Scientist: The nanobody covers a patch of beta strands and neighbouring loops on a C2 domain-containing protein from Petrosaviidae, including stretches near both ends of the target chain.

The target sequence is: MDGLVGLLKVRVVRGYNLAYRDARGSDPYVVLRLGKQKLKTSVKKRSVNPIWHEELTLSITNPNVPIKLEVFDKDTFSRDDPMGDAEIEVEPLMEVLNMDPENMRNGTVIRSIRPSNRNCLADESQLCWKNGRFIQDVILRLKNVESGEIQLQLQWVQIPGSKK

The starting nanobody is: EVQVVESGGGLVQPGGSLRLSCAASGFPPNDKFLLLGWYRQAPGNQHERVAIILATGTTLYPDSVKGRFTISRDNAKNTGYLQMNSLKSEDTAVYYCATVRTDSDGKFSDYWGQGTQVTVSS

Here is the predicted structure of the unmutated complex.
Amino acid sequence: MDGLVGLLKVRVVRGYNLAYRDARGSDPYVVLRLGKQKLKTSVKKRSVNPIWHEELTLSITNPNVPIKLEVFDKDTFSRDDPMGDAEIEVEPLMEVLNMDPENMRNGTVIRSIRPSNRNCLADESQLCWKNGRFIQDVILRLKNVESGEIQLQLQWVQIPGSKK
Amino acid sequence: EVQVVESGGGLVQPGGSLRLSCAASGFPPNDKFLLLGWYRQAPGNQHERVAIILATGTTLYPDSVKGRFTISRDNAKNTGYLQMNSLKSEDTAVYYCATVRTDSDGKFSDYWGQGTQVTVSS
Repeated sequence: MDGLVGLLKVRVVRGYNLAYRDARGSDPYVVLRLGKQKLKTSVKKRSVNPIWHEELTLSITNPNVPIKLEVFDKDTFSRDDPMGDAEIEVEPLMEVLNMDPENMRNGTVIRSIRPSNRNCLADESQLCWKNGRFIQDVILRLKNVESGEIQLQLQWVQIPGSKK
Repeated sequence: EVQVVESGGGLVQPGGSLRLSCAASGFPPNDKFLLLGWYRQAPGNQHERVAIILATGTTLYPDSVKGRFTISRDNAKNTGYLQMNSLKSEDTAVYYCATVRTDSDGKFSDYWGQGTQVTVSS
């Protein structure tokens, strides 16, 4: 299908204070969904503060459609229990890609997005020019759950010869 | 040192077929394949993307070549292919292979070959 705008690399860094699903803690993993795409991290056993540092890459055709993020507890007896969900917005990163980076210093913060009742941010999210690429640092507050945050880093992968 | 080398170009009559190869080697340790594309440029024209294959196996084509060109890749050999069927005079161009890789630090790099000439002439 000709409609590919680019690839989005989502680095799932870690979770913070995830919900307990039994007395021993939880066995969390993260699922990203976008259209027919479904990607997941490994399971981190017995942790409510898991560290993944795992990269999941999505094809982007419509940057106005947010990515669904879900967290699950792996259960050995039954279906996996949900541990909350959030949305990742792609559009803010897309808005800076038209900027000319040639005069930007390494580490320049291009845009900051504050938490609001209209997004899932737990903290200020910065879009930066870093090591020759646009990077967005994101911490999401999980919904539909009593606690938990997910730390991500977003990076755009441009298709060669397909500028704009 | 990274090398990207196209081959398989040549002179062919309209309606004929050619298969281009893109042999790539010398990538840094722990780099990962993201995509490979075939591009073409005729004299006086800009680059035109004619095929893309993603690491997932997904393929993409513009309408000008859809149904006539097929991209594929042999992951074990780091080699991409472009099967070109039902060739037309307007397919005459220099064909370039490009690949995007990511290194262990998360940096993306584009690697381009030097091109191979395809001439479709009666």

How do they fit together?

Colleague: The structures and binding effects are all computed, not measured, and may be mistaken. Numbering runs sequentially along each chain, not by an antibody scheme. The binder's CDR3 lies against target Lys9, Arg133, Gln155 and Val157, its CDR2 covers target Met1, Leu4 and Leu7, and its framework residues Tyr39 and Trp112 meet target Pro160.

Scientist: The first design combines L54V in CDR2 with F108V in CDR3. What happens?

Colleague: Binder Leu54 rests on target Leu7, and Phe108 on target Lys9, Gln155 and Val157. The pair gives a large predicted gain and becomes the parent sequence, on which further substitutions are made. Val54 only grazes target Leu7 and Ser59, while Val108 keeps Val157. Binder Thr102 gains a hydrogen bond to target Lys9, and binder Leu35 meets target Ile159. Removing the ring may let CDR3 settle, though this design cannot separate the two substitutions.

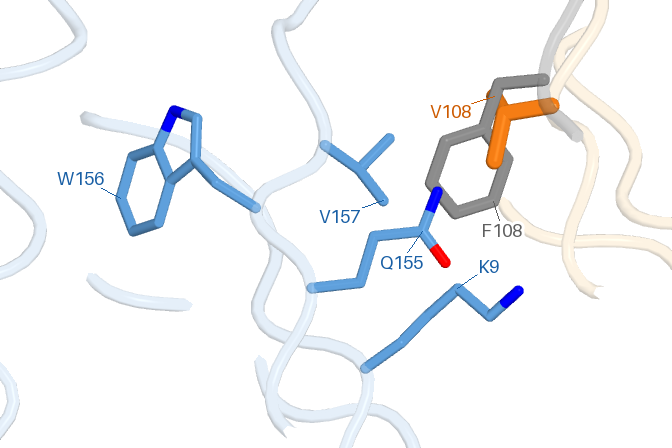
F108V is shown with the old side chain in gray, the new one in orange, and target Lys9, Gln155 and Val157 in blue. In every panel, a dashed line is a polar contact in that particular model; the description keeps to bonds found in a majority of the models.

Scientist: What about V54M with G106Q in CDR3?

Colleague: Val54 lightly touches target Leu7 and Ser59, and Gly106 makes backbone hydrogen bonds to target Lys9, Arg133 and Gln155. This design ranks lower. Met54 lies against Ser59, while Gln106 bonds to target Lys9, Glu55 and Gln155 but not Arg133. A side chain may disturb the close backbone fit that glycine allows.

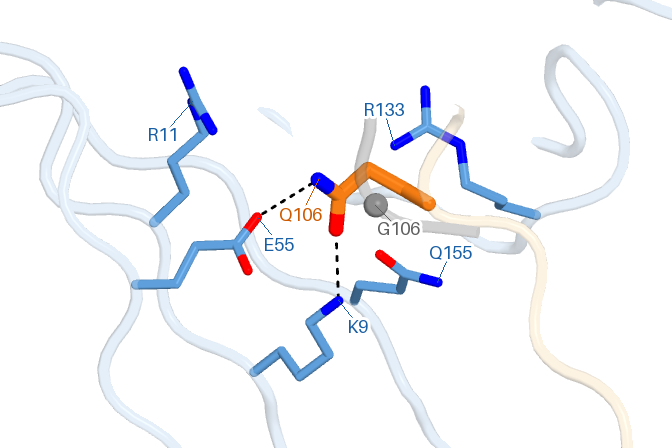
G106Q is shown with target Lys9, Glu55, Arg133 and Gln155.

Scientist: And D105N with K107I, on either side of that glycine?

Colleague: Asp105 has a backbone hydrogen bond to target Arg133, which Lys107 just brushes. Predicted binding is about the same, so the parent sequence stays. Asn105 keeps the bond, which presumably needs no negative charge, and Ile107 rests on target Gly132.

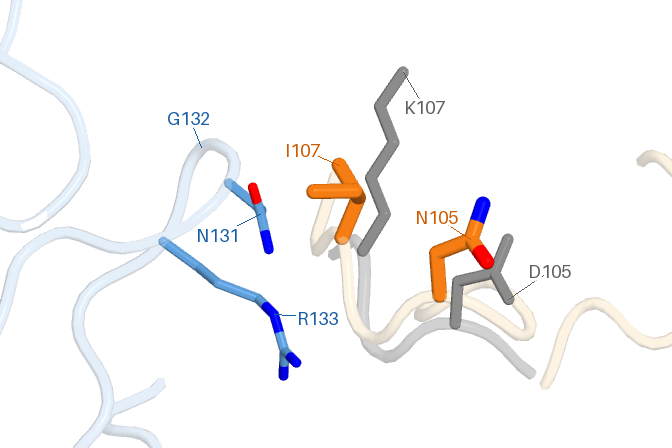
K107I and D105N appear beside target Asn131, Gly132 and Arg133.

Scientist: How does G106W with V108A fare?

Colleague: Gly106 bonds through its backbone as before, and Val108 sits on target Val157. The modelled interaction gets much weaker. Trp106 lies against target Arg11 and Glu55 but loses the Arg133 bond, while Ala108 still reaches Val157. Added bulk at 106, thinner packing at 108, or both could be responsible.

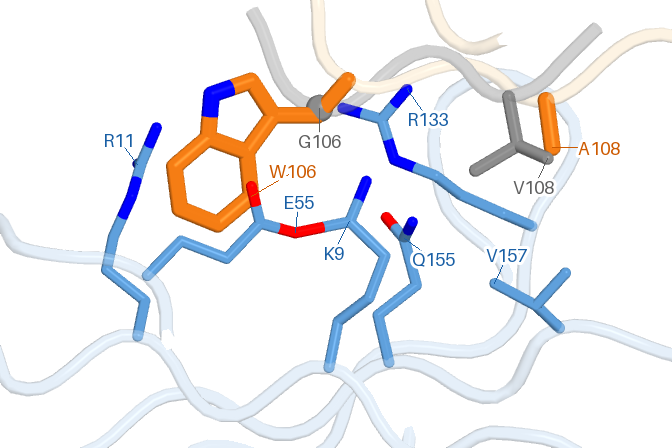
G106W and V108A are shown with target Arg11, Glu55, Arg133 and Val157.

Scientist: What does I52W do in CDR2?

Colleague: Ile52 skims target Met1, Leu4 and Ile159. The substitution is predicted to be harmful. Trp52 presses against target Asp2, Leu4 and Ile159, but binder Arg49 loses its contact with Ile159 and its hydrogen bond to the target's Pro160 backbone. The large ring seems to displace a useful neighbour.

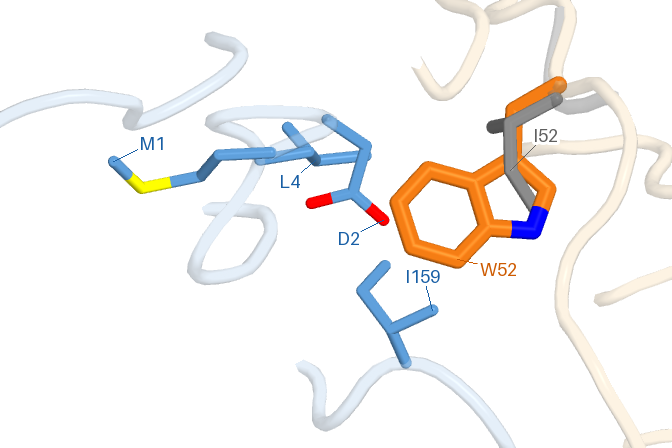
I52W appears among target Met1, Asp2, Leu4 and Ile159.

Scientist: Suppose it is I52L, together with T102R in CDR3?

Colleague: Ile52 has those same light contacts, while Thr102 touches and hydrogen-bonds to target Lys9. The predicted loss is large, and no reliable pose emerges to explain it. Arginine beside lysine could bring crowding and charge repulsion, but the leucine may contribute too.

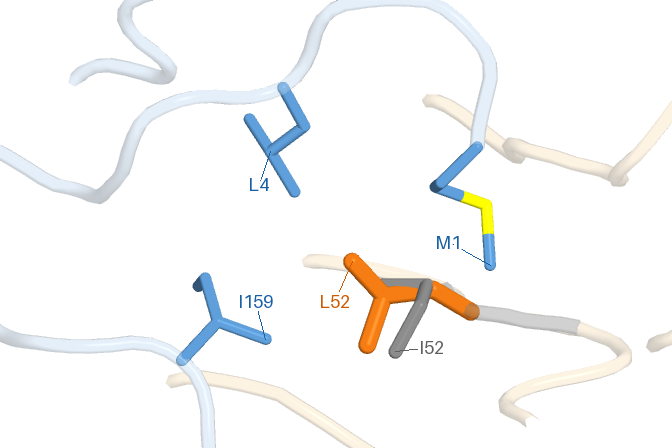
I52L is laid onto the parent's pose beside target Met1, Leu4 and Ile159.

Scientist: What about G106E alone?

Colleague: Gly106 bonds to target Lys9, Arg133 and Gln155. With glutamate, the design is predicted to bind more weakly. Glu106 forms salt bridges with target Lys9 and Arg11, but approaches the like charge of target Glu55 and keeps only the Gln155 backbone bond. All three replacements lose the backbone bond to Arg133, suggesting that loop geometry matters more here than added contacts.

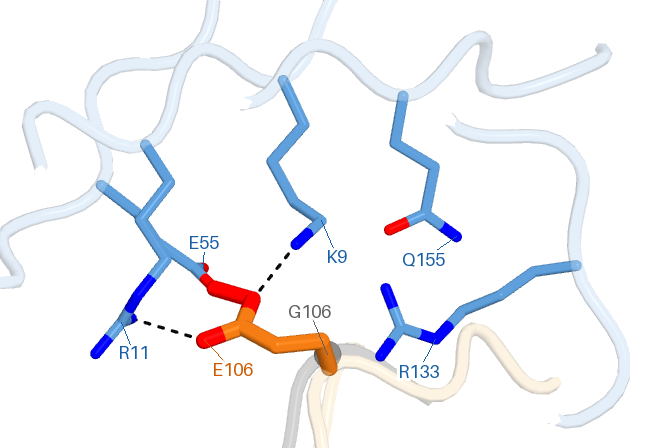
G106E is shown with target Lys9, Arg11, Glu55, Arg133 and Gln155.

Scientist: How does L35T in CDR1 compare?

Colleague: Leu35 lies against target Ile159. This design is predicted to bind more tightly and becomes the parent sequence. Thr35 sits on target Leu7, and binder Leu34 moves there from target Val157. Binder Ile52 settles on target Leu4, and binder Arg49 trades target Ile159 for a hydrogen bond to Ser162. The smaller side chain probably lets the surrounding surface seat differently.

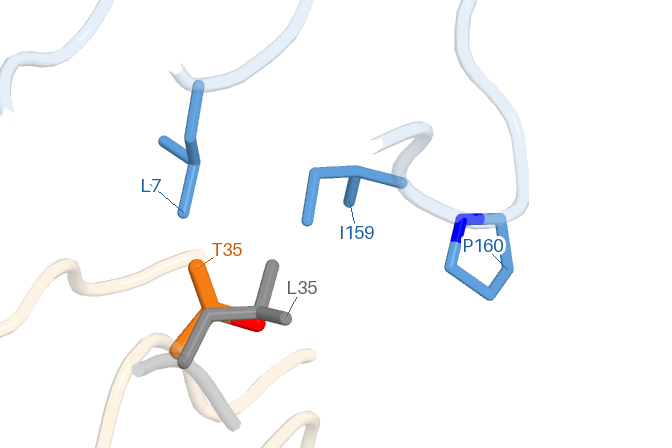
L35T appears with target Leu7, Ile159 and Pro160.

Scientist: What follows from V100Y and V108W in CDR3?

Colleague: Val100 contacts target Ile159, and Val108 target Val157. The design ranks far lower, with no dependable pose. Two large aromatics may simply not fit where the valines sit.

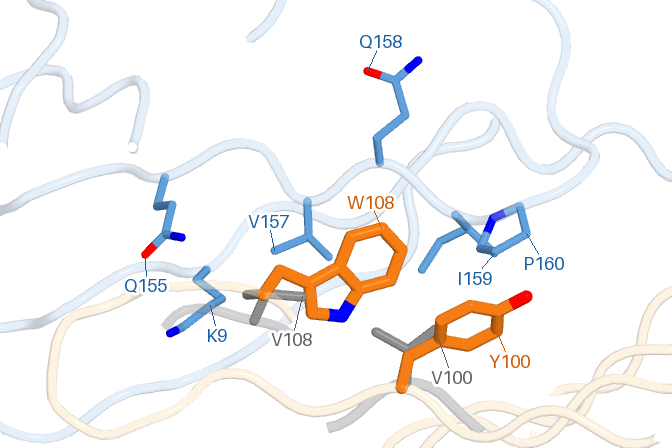
V108W and V100Y are laid onto the parent's pose near target Val157, Ile159 and Pro160.

Scientist: And T35L with Y61V in CDR2?

Colleague: Thr35 rests on target Leu7, and Tyr61 grazes target Met1 and Asp2. The result is a predicted loss. Leu35 keeps Leu7, but Val61 has no steady contact, and binder Arg49 loses its salt bridge to target Asp2 and its bond to Ser162. This fits the earlier preference for threonine, although Y61V may share the cost.

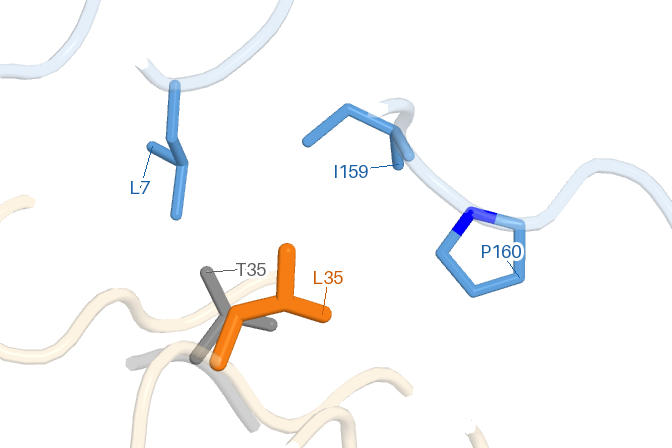
T35L is shown with target Leu7, Ile159 and Pro160.

Scientist: What does T102Y do by itself?

Colleague: Thr102 hydrogen-bonds to target Lys9. Replacing it is predicted to be very harmful, and the binder's placement becomes uncertain. Tyrosine also has a hydroxyl, but probably holds it too far out on too bulky a ring.

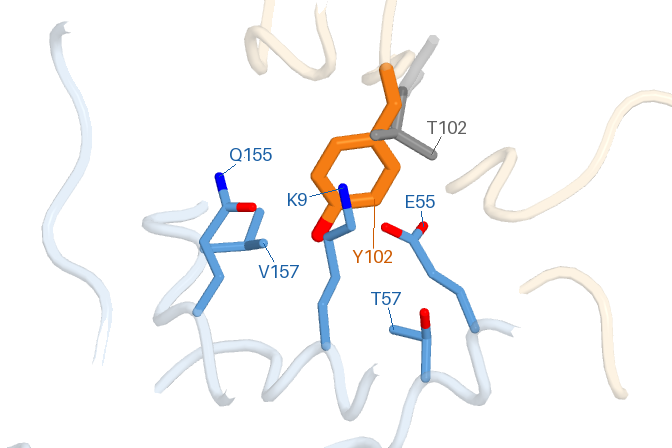
T102Y is laid onto the parent's pose near target Lys9, Glu55 and Thr57.

Scientist: And T102W with L34Y in CDR1?

Colleague: Thr102 has its bond to target Lys9, and Leu34 leans on target Leu7. This design ranks far below the parent sequence and has no trustworthy pose. That is consistent with limited room at 102, but leaves the effect of Tyr34 unknown.

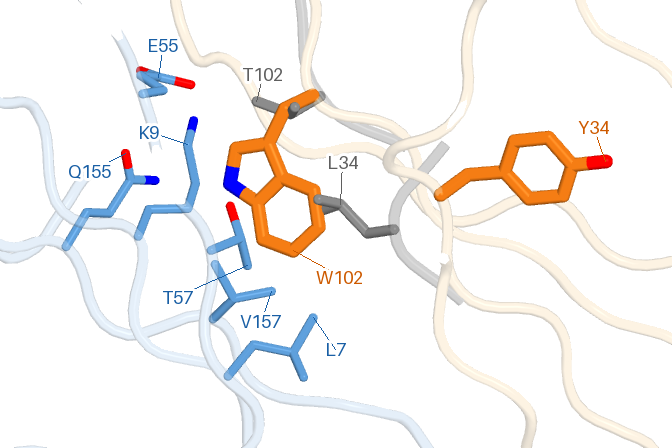
T102W and L34Y are laid onto the parent's pose near target Leu7, Lys9 and Val157.

Scientist: What about D110G in CDR3?

Colleague: Asp110 sits against target Pro160. The predicted loss is large, and the complex cannot be modelled with confidence. Glycine removes the contacting side chain and may also make the loop too flexible.

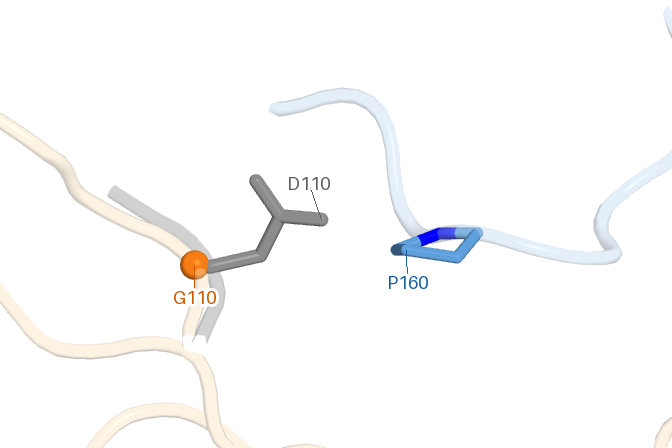
D110G is laid onto the parent's pose beside target Pro160.

Scientist: How do T102E and D110S behave together?

Colleague: The old residues contact target Lys9 and Pro160, respectively. The modelled interaction gets weaker. Glu102 makes a salt bridge with Lys9 but lies near target Glu55, and Ser110 hardly reaches Pro160. Binder Asp105 also loses its bond to target Arg133. Repulsion and lost contacts may outweigh the gains, which include a salt bridge from binder Lys32 to Glu55.

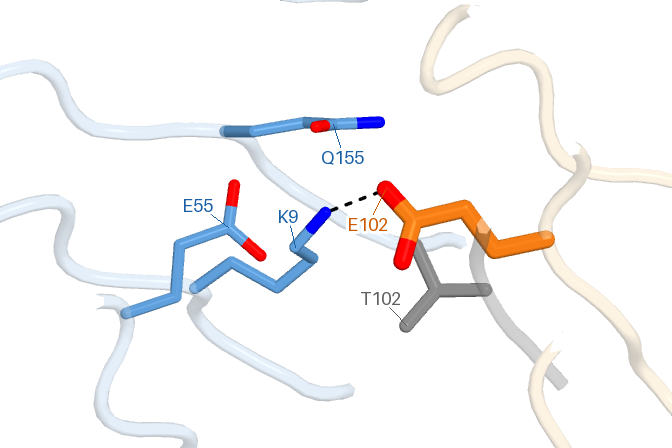
T102E appears with target Lys9, Glu55 and Gln155.

Scientist: And T35V with D110R?

Colleague: Thr35 touches target Leu7, and Asp110 target Pro160. The design is predicted to bind much more weakly. The pose shifts, with Val35 on target Ile159 and Arg110 bonding to the target's Gln158 backbone. Binder Arg49 loses its bonds to target Asp2 and Ser162, and binder Ile52 leaves target Leu4. Either substitution could drive this apparently costly movement.

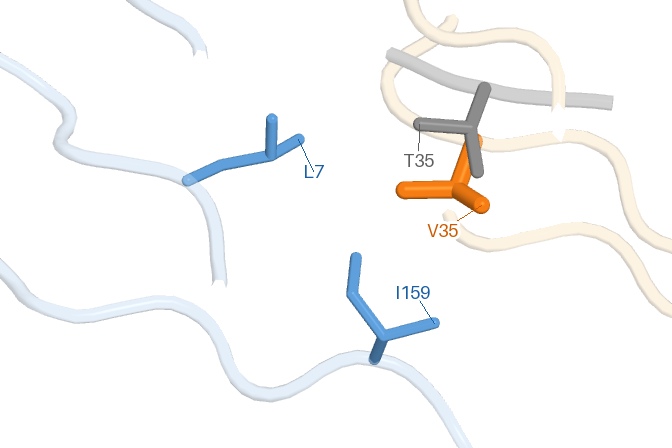
T35V is shown with target Leu7 and Ile159.

Scientist: What if V54L restores the starting leucine?

Colleague: Val54 now just brushes target Ser59. The substitution is predicted to be harmless, with no clear gain, and is not kept. Leu54 skims target Leu4 and Ser59, while binder Thr35 loses target Leu7. This tolerance suggests that F108V drives the first design's gain, although the background now differs.

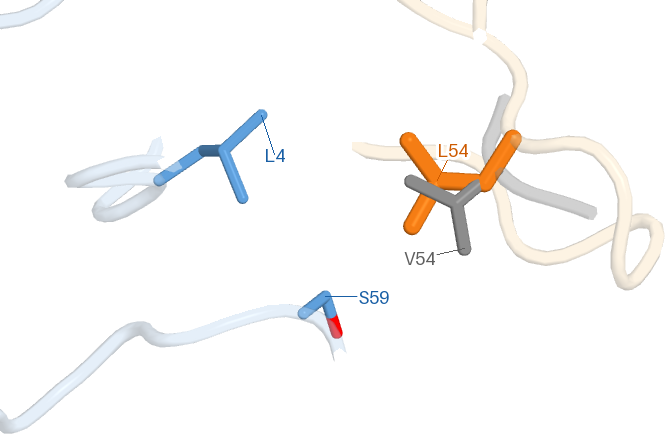
V54L appears beside target Leu4 and Ser59.

Scientist: What about L60F in CDR2 with K107I?

Colleague: Leu60 rests on target Asp2 and Leu4, and Lys107 grazes target Arg133. The modelled interaction gets stronger, making this the parent sequence. Phe60 keeps both contacts and extends to target Ser59 and Thr61, while Ile107 lies along Arg133. The binder's framework gains contacts with target Gly161 through Lys163, though its Arg49 loses two hydrogen bonds. The ring's wider coverage is a plausible cause, since K107I makes little difference alongside D105N, but neither substitution appears alone.

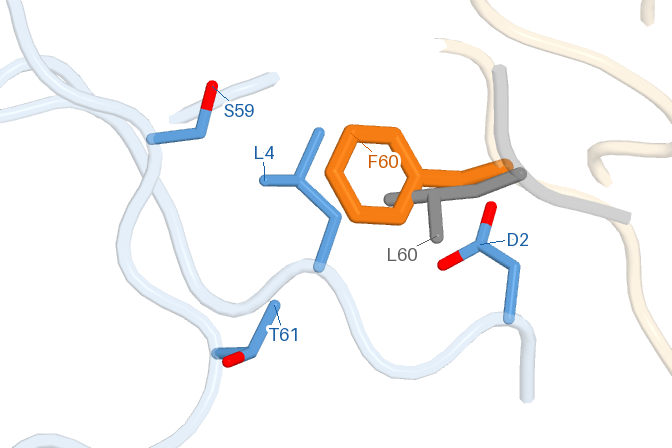
L60F is shown with target Asp2, Leu4, Ser59 and Thr61.

Scientist: And V100I?

Colleague: Val100 now sits on target Pro160. The design ranks about the same, so valine stays. Ile100 reaches both target Ile159 and Pro160, so the extra carbon seems to fit without adding much.

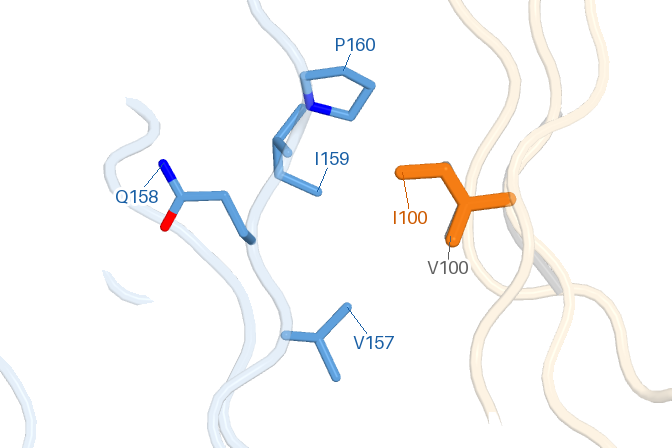
V100I appears with target Val157, Gln158, Ile159 and Pro160.

Scientist: Which design ranks highest overall?

Colleague: The one carrying L35T, L54V, L60F, K107I and F108V. It has a confidently modelled interface and is predicted to bind far more tightly than the start.

Its sequence is: EVQVVESGGGLVQPGGSLRLSCAASGFPPNDKFLTLGWYRQAPGNQHERVAIIVATGTTFYPDSVKGRFTISRDNAKNTGYLQMNSLKSEDTAVYYCATVRTDSDGIVSDYWGQGTQVTVSS

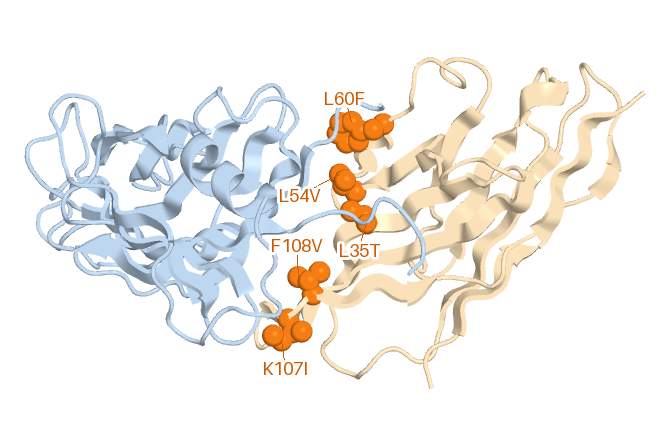
The whole complex shows the target in pale blue and the binder in pale orange, with side chains that differ from the start as orange spheres.

Scientist: What does this target want from a binder?

Colleague: The predictions favor a compact CDR3 against the strands: threonine at 102 to bond with target Lys9, glycine at 106 for backbone bonding to target Gln155, and valine at 108 on target Val157. Binder position 105 holds target Arg133 through a backbone bond, with Ile107 alongside. Around target Pro160, they favor keeping binder Asp110 and a valine or isoleucine at 100, next to the unvaried Tyr39 and Trp112.

Elsewhere, they favor a small threonine at binder position 35 against target Leu7, isoleucine at 52 on target Leu4, and probably phenylalanine at 60, while 54 accepts valine or leucine. Binder Arg49 supplies a salt bridge to target Asp2. The predictions argue against bulk at binder positions 52 and 102, and less certainly at 100 and 108, and against replacing Gly106 or Asp110. They also discourage placing glutamate near target Lys9, where it meets Glu55 as well.